The site on this target poses a two-sided chemical problem. Its middle is greasy and made of small and medium side chains, while its edges carry charge of both signs. A binder must fill the middle without overfilling it, and set the right charge against each edge. The target is an Hpt domain-containing protein from Roseobacteraceae; such domains typically pass phosphoryl groups along bacterial signalling chains.

Target sequence: MCRQISRSPLQRLLVAIGGGRDDLDELRSEYLSMAPELVQRLIGAHARGDLETLRITAHELKYNARDFGAEDLADLCEALERRARQGADIDRGELDKIAAAEENARVLLARLDLSDV

Starting binder: DKKEKAAKLLKEYDDAFDNDTINPELIDEVIDFIYEVLGKTDKQYEKLKDMAKEEPYKHFVHLVLRLAYRKVKKQ

This is the structural model for those sequences.
């Protein structure tokens, strides 16, 4: 569960924004604020049986996590997105794993020294 | 004005992102806006434009658009 943040996606993001680490930090701050809200949206959509919202939210969290190097979280979201797209039953345990992975990634990403990227 | 353009582009890109329908014309329009707002050099602009042609970088464009949107909202 405790995984390091992958640096390669962050290095690519830094190139994409023109090398400004202050800008990268601003994007990190947005991610740190947004990711827990997306997890709550997943939980709510699941409770309502709203597979479309579940799919879209998993899709969004997957790419945001991947962009910031939270690969374990991204992989879990990809699996959830795929199951929702297929109309499969999704149990609450899958969402609990995503919530735990999000919290872990959030702590690690918040502590990451962006000067090392 | 830039605030209205930013909101329009962000909504269009969000919808295309969610539906996997991002197209080259939208990417070009968004990159031009990003370049205008963030004050990037021609070299940085060319790099972003080249990167945006490949799958993983379409999603990085989404993040950079959000950054540009926030900067416009601040003034």
């Amino acid at each position: 569960m405790c995984r390091q943040i992958s640096r390669s996606p962050l290095q690519r993001l830094l190139v994409a924004i023109g090398g400004g680490r202050d800008d990268l930090d601003e994007l990190r701050s947005e991610y740190l604020s947004m990711a827990p809200e997306l997890v709550q949206r997943l939980i709510g959509a699941h409770a309502r049986g709203d597979l479309e919202t579940l799919r879209i939210t998993a899709h969004e969290l997957k790419y945001n996590a991947r962009d910031f190097g939270a690969e374990d979280l991204a992989d879990l979201c990809e699996a959830l997105e795929r199951r929702a797209r297929q109309g499969a039953d999704i149990d609450r345990g899958e969402l609990d794993k995503i919530a735990a992975a999000e919290e872990n990634a959030r702590v690690l990403l918040a502590r990451l020294d962006l000067s090392d990227v | 004005d830039k605030k209205e353009k930013a909101a329009k582009l962000l909504k269009e890109y969000d919808d295309a992102f969610d539906n996997d329908t991002i197209n080259p014309e939208l990417i070009d329009e968004v990159i031009d806006f990003i370049y205008e707002v963030l004050g990037k050099t021609d070299k940085q602009y060319e790099k972003l434009k080249d990167m945006a042609k490949e799958e993983p970088y379409k999603h990085f464009v989404h993040l950079v658009l959000r950054l540009a949107y926030r900067k416009v909202k601040k003034q």

On the target, L13, V15, A16, I17 and F68 supply the grease. R12 brings positive charge, D23, E26 and E30 bring negative charge, and H59, E60 and Y63 form another edge. The binder, a small helical protein, covers the middle mostly with its helices 3 and 4, and reaches H59, E60 and Y63 with F17 on helix 1. All structures here are computed models, and whether a change helps or hurts binding is likewise a computed prediction that no experiment has checked.

## F60R/R70P

How does the F60R/R70P mutant, with both substitutions on the binder's helix 4, fare against the target compared with the current lead, the starting design?

Result: It is predicted to fare worse, so the lead stays. In the lead, F60 rests on the target's R12, L13 and D67, while R70 forms salt bridges with the target's E26 and E30. The mutant's model is too uncertain to read new contacts. Proline cannot replace arginine's charge, which may contribute, but the pair doesn't show which substitution does the harm.

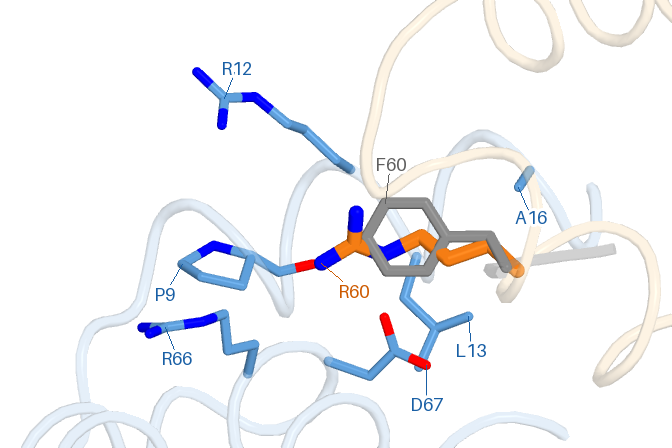
F60R on the binder, with the target's P9, R12, L13, A16, R66 and D67; old side chain gray, new one orange, target residues blue. The close-ups each come from a single predicted structure, whose polar contacts are dashed; a bond that most other predictions lack is treated as absent in the text.

## D20G/R70M

Would one anticipate the D20G/R70M mutant, changed in a loop and on helix 4, to bind the target less well than the current lead?

Result: Yes, weaker binding is predicted, and the lead is unchanged. Binder D20 makes only slight contact with the target's H59 and R85, whereas R70 pairs with the acids E26 and E30. Methionine has no charge to offer those acids, a likely part of the loss. Still, the two substitutions came together, and the new pose is not reliable enough to interpret.

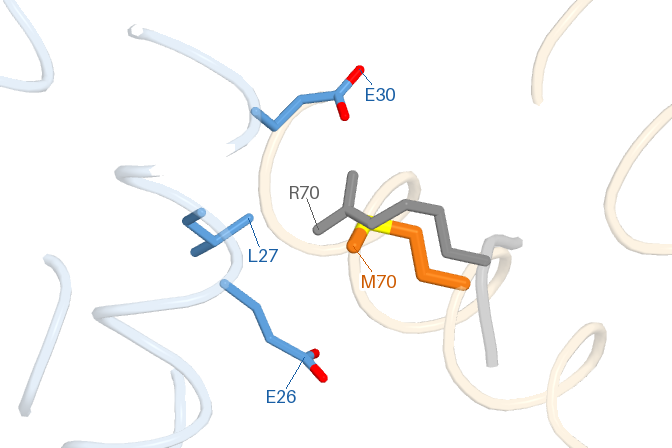
R70M on the binder, with the target's E26, L27 and E30.

## Y57D

Is the Y57D mutant, altered on helix 4, a poorer binder of the target than the current lead?

Result: No, it is predicted to be a better binder, and it becomes the lead. Y57 lies against the target's R12; D57 lies against the target's Y63 instead. Nearby, binder M51 now touches R12 and binder E55 forms a salt bridge with it, while binder H59 gains N64. F60 gives up R12, L13 and D67. An extra negative charge near R12 may help, though this model shows no direct pairing between D57 and R12.

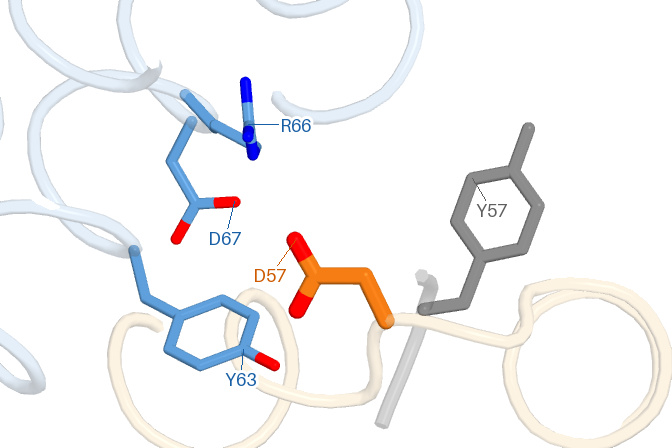
Y57D on the binder, with the old binder laid onto the new pose and the target's Y63, R66 and D67.

## K47V

How does the K47V mutant, changed on helix 3, fare against the target compared with the current lead?

Result: It is expected to fare about equally, so the lead stays as it is. K47 lies along the target's V15. The shorter V47 scarcely reaches it, and binder M51 also loses its contact with V15. Valine is greasier but smaller than lysine, so a gain in character may be offset by a loss in reach.

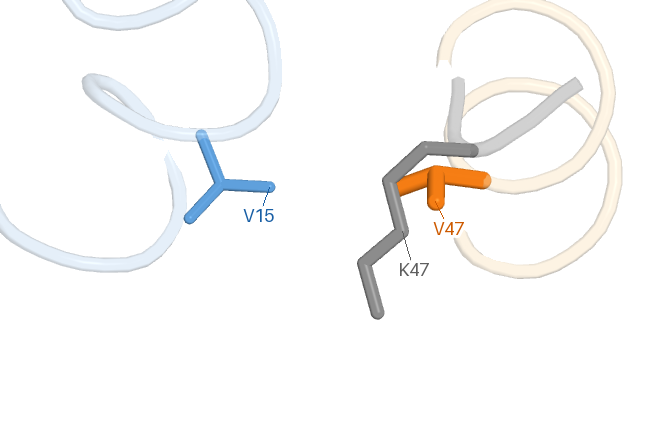
K47V on the binder, with the target's V15.

## R66K

Would one anticipate the R66K mutant, another helix 4 change, to bind the target less well than the current lead?

Result: No, comparable binding is predicted, and the substitution is not carried forward. R66 hydrogen-bonds to the target's N64, while K66 keeps no lasting contact with the target. Binder V64 meanwhile gains A16. The positive charge is conserved, which may be why so little changes.

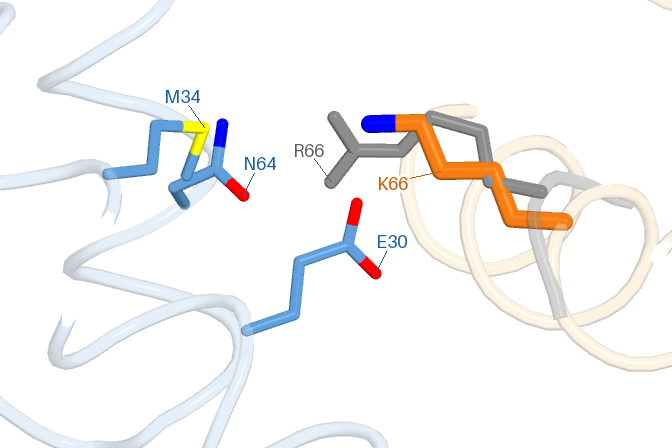
R66K on the binder, with the target's E30, M34 and N64.

## F60L/K74R

Is the F60L/K74R mutant, with both substitutions on helix 4, a poorer binder of the target than the current lead?

Result: No, the prediction makes it a better binder, and it becomes the lead. F60 had been touching only the target's A16; L60 touches R12, L13, A16 and D67. R74 keeps the salt bridge that K74 made with E26. Elsewhere, D57 trades Y63 for a salt bridge with R12, as E55 lets go of R12. F17 gains E60, D18 gains I56, and binder H59 loses N64. Leucine's smaller bulk may suit this spot, but the pair leaves the credit unassigned.

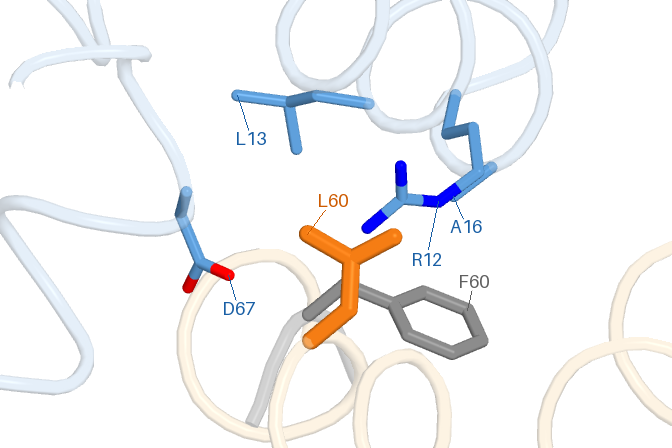
F60L on the binder, with the target's R12, L13, A16 and D67.

## D20Y

How does the D20Y mutant, changed in a loop, fare against the target compared with the current lead?

Result: It is predicted to fare about equally, and the lead stands. D20 hardly meets the target's H59 and R85. Y20 rests on R55, H59 and R85 and hydrogen-bonds to R55 and E81. That looks like a clear gain, yet none is predicted, and the contacts don't explain why.

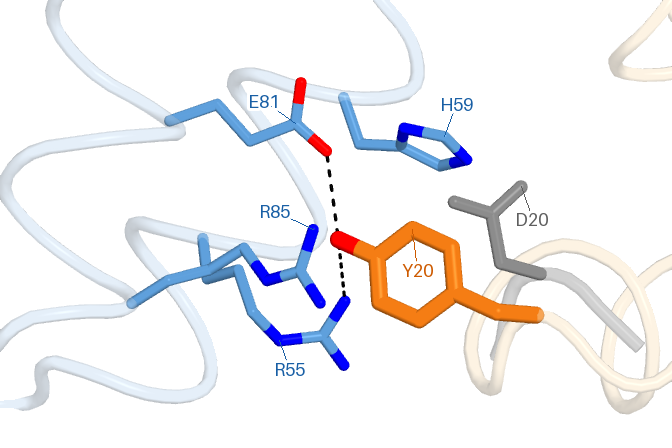
D20Y on the binder, with the target's R55, H59, E81 and R85.

## F17Q/D18Q

Would one anticipate the F17Q/D18Q mutant, with neighboring substitutions on helix 1, to bind the target less well than the current lead?

Result: Yes, weaker binding is predicted; the lead is kept. F17 packs against the target's H59, E60 and Y63, and its backbone hydrogen-bonds to H59. Q17 keeps only the backbone bond. Q18 still touches I56 and no longer sets a negative charge near E60, but position 18 loses its backbone bond to R55. Glutamine lacks phenylalanine's greasy ring, a plausible cost, though the pair can't settle how much each substitution matters.

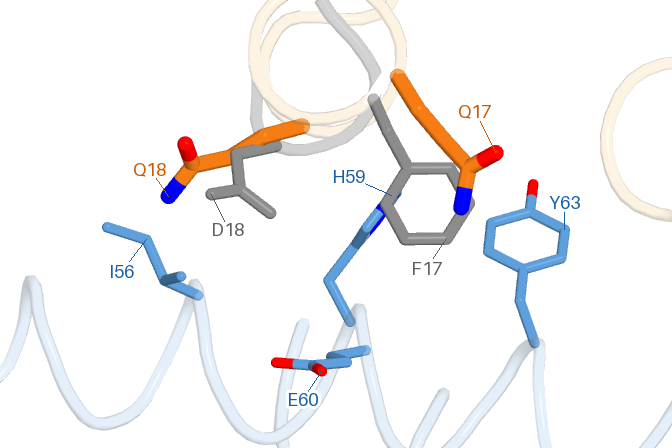
F17Q and D18Q on the binder, with the target's I56, H59, E60 and Y63.

## M51E/V64Y

Is the M51E/V64Y mutant, changed on helices 3 and 4, a poorer binder of the target than the current lead?

Result: Yes, a far poorer one by prediction, and the lead is retained. M51 sits on the target's R12, V15 and A16, and V64 sits on A16. The mutant has no dependable pose, so its new contacts can't be described. Placing a charge beside V15 and A16 probably costs binding, but the larger tyrosine may be to blame as well.

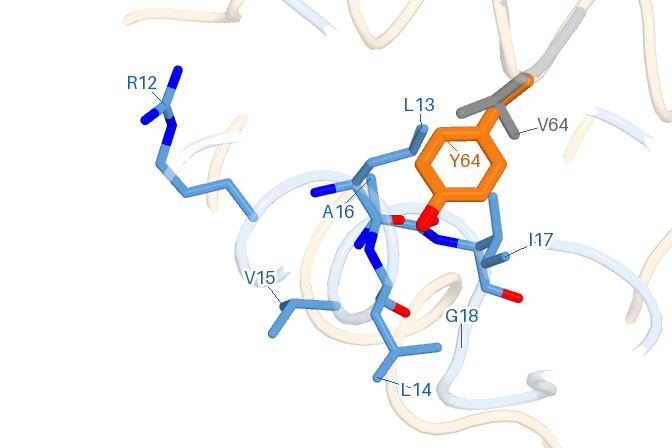
V64Y laid onto the earlier design's pose, with the target's R12, L13, L14, V15, A16, I17 and G18.

## F17H

How does the F17H mutant, a single change on helix 1, fare against the target compared with the current lead?

Result: It is predicted to fare worse, and F17 stays. H17 still touches the target's Y63 but gives up H59 and E60, along with the backbone hydrogen bond to H59. Histidine is aromatic too, but smaller and more polar, so an aromatic ring alone seems not to be enough here.

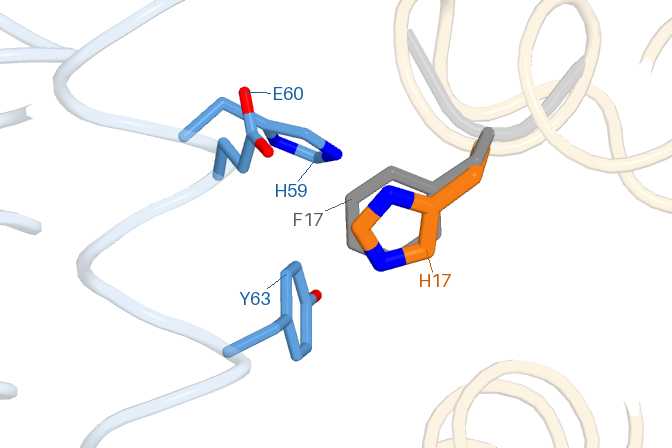
F17H on the binder, with the target's H59, E60 and Y63.

## F17L/L67R

Would one anticipate the F17L/L67R mutant, changed on helices 1 and 4, to bind the target less well than the current lead?

Result: Yes, much weaker binding is predicted, so neither substitution is adopted. F17 covers the target's H59, E60 and Y63; L67 covers I17 and D23. An arginine might look attractive next to D23, but it would also bring charge to greasy I17, which may be costly. The pose is unreliable, and the two effects can't be separated.

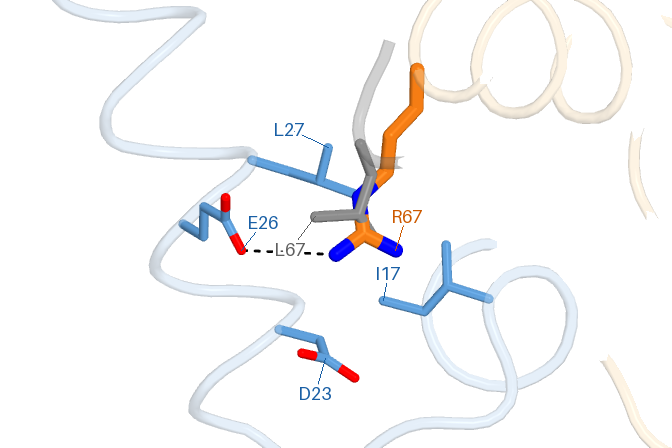
L67R on the binder, with the target's I17, D23, E26 and L27.

## L48M

Is the L48M mutant, changed on helix 3, a poorer binder of the target than the current lead?

Result: Yes, it is predicted to be a poorer binder, and L48 remains. Both side chains rest on the target's A16. What disappears is next door: binder Q44 no longer hydrogen-bonds to the backbone of G18. Methionine's longer, more flexible chain may disturb this close-fitting region.

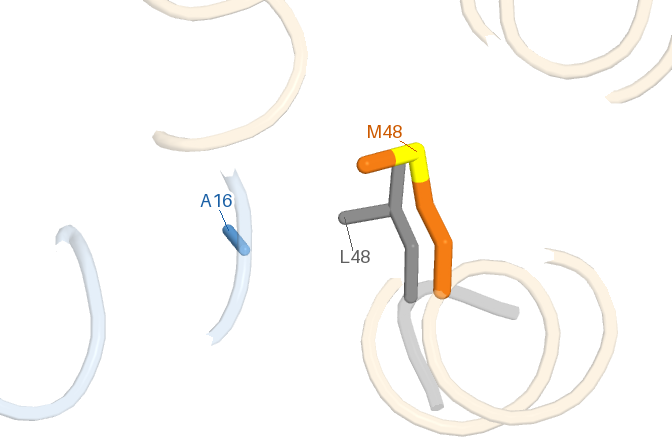
L48M on the binder, with the target's A16.

## V64L

How does the V64L mutant, changed on helix 4, fare against the target compared with the current lead?

Result: It is expected to fare worse, and V64 is kept. L64 holds the target's A16 and adds I17. In exchange, binder Q44 loses its bond to the backbone of G18, and binder L60 loses R12 and D67. The added bulk may push neighbors out of place.

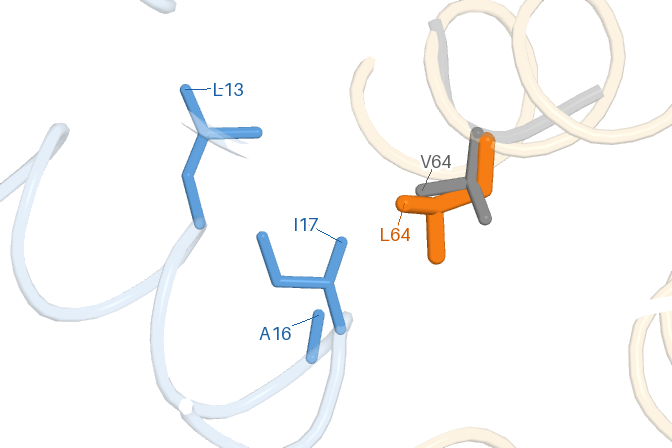
V64L on the binder, with the target's L13, A16 and I17.

## R70F

Would one anticipate the R70F mutant, a lone change on helix 4, to bind the target less well than the current lead?

Result: Yes, weaker binding is predicted, and R70 stays. R70 forms salt bridges with the target's E26 and E30; F70 merely leans on E30. Far away, F17 also loses E60. An uncharged ring cannot answer two acids, the likely reason for the loss.

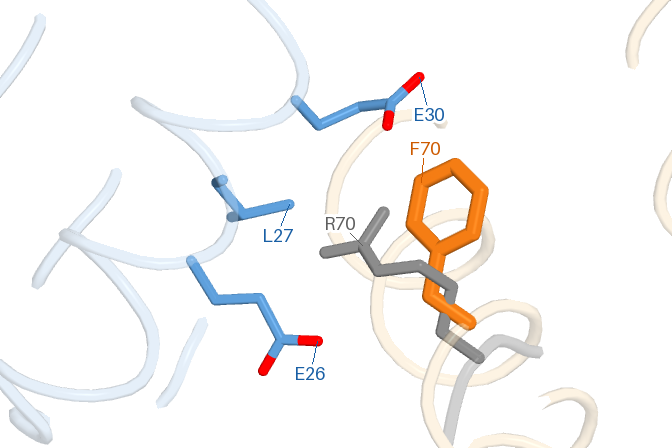
R70F on the binder, with the target's E26, L27 and E30.

## H59I

Is the H59I mutant, changed on the binder's helix 4, a poorer binder of the target than the current lead?

Result: Yes, a poorer binder is predicted, and the lead doesn't change. Binder H59 both packs against and hydrogen-bonds to the target's Y63. I59 keeps the packing only, and binder L63 loses F68. Isoleucine's side chain cannot hydrogen-bond, which probably accounts for some of the loss.

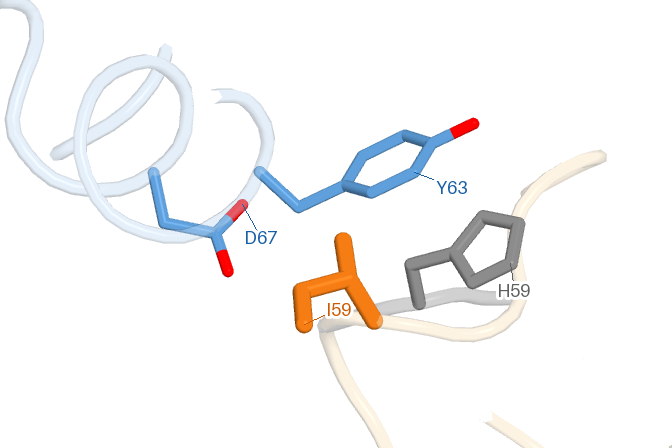
H59I on the binder, with the target's Y63 and D67.

## K40F

How does the K40F mutant, changed in a loop, fare against the target compared with the current lead?

Result: It is predicted to fare better, and it becomes the lead. K40 hydrogen-bonds to the backbone of the target's I17. F40 gives up that bond and packs on I17 and G18 instead. A greasy ring plausibly suits isoleucine better than a charged chain does.

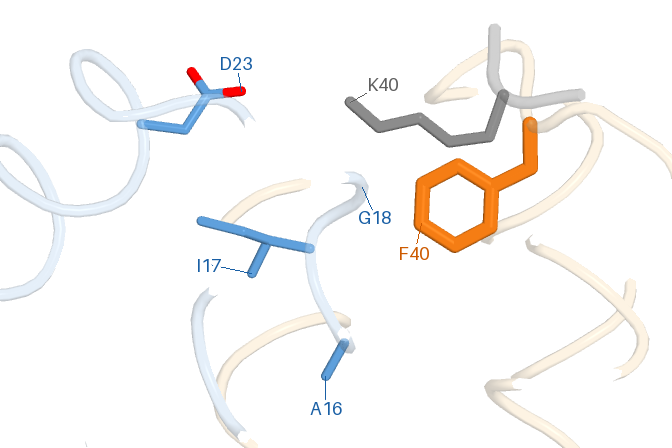
K40F on the binder, with the target's A16, I17, G18 and D23.

## L63Y

Would one anticipate the L63Y mutant, changed on helix 4, to bind the target less well than the current lead?

Result: Yes, weaker binding is predicted, so L63 stays. L63 packs on the target's L13, D67 and F68. Y63 on the binder keeps all three, adds L27, and hydrogen-bonds to N64 and D67, while binder L67 also gains L27. The contact list grows as the prediction falls, so contacts don't explain this one. Perhaps a bulkier, more polar side chain fits poorly among greasy neighbors.

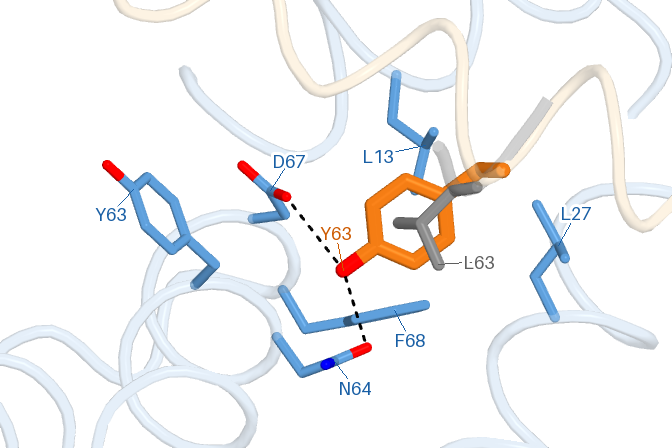
L63Y on the binder, with the target's L13, L27, Y63, N64, D67 and F68.

## Where the lead ends up

The best design carries K40F, Y57D, F60L and K74R, and is predicted to bind far better than the starting one.

Final binder: DKKEKAAKLLKEYDDAFDNDTINPELIDEVIDFIYEVLGFTDKQYEKLKDMAKEEPDKHLVHLVLRLAYRKVKRQ

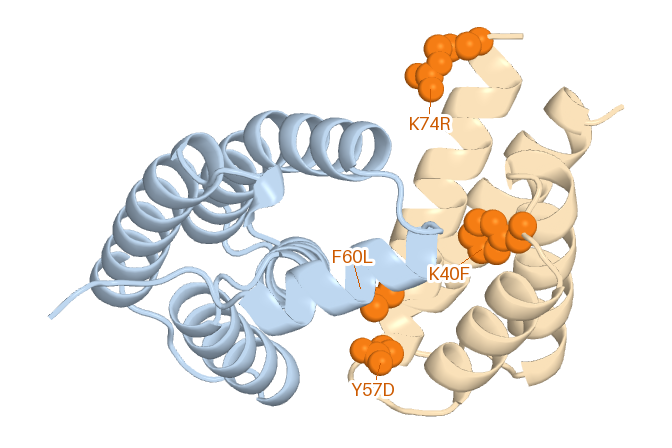
The whole final complex, target pale blue and binder pale orange, with the side chains that differ from the start as orange spheres.

## What this target wants from a binder

For the greasy middle, the predictions favor fitted, uncharged side chains: L48 on A16, V64 on A16 and I17, and L63 on L13 and F68. Methionine at 48, leucine at 64 and tyrosine at 63 each lose ground alone, so neither extra size nor extra contacts should be trusted as a gain. L60 belongs to a winning pair, so its own share is uncertain. M51 and L67 also look worth keeping greasy, though charge was tried there only within pairs.

At the edges, they favor matched partners. R70 should stay positive to face E26 and E30, and D57 suits the neighborhood of R12. F17 should remain phenylalanine against H59, E60 and Y63, and the binder's H59 should keep its hydrogen bond to the target's Y63. At position 40, a greasy ring over I17 and G18 is preferred to lysine.

Positions 47 and 66 tolerate the one change tried at each, and position 20 accepts tyrosine, so they look like poor places to seek large gains. Above all, avoid putting charge into the greasy middle, removing it opposite the acids, or enlarging side chains that already fit.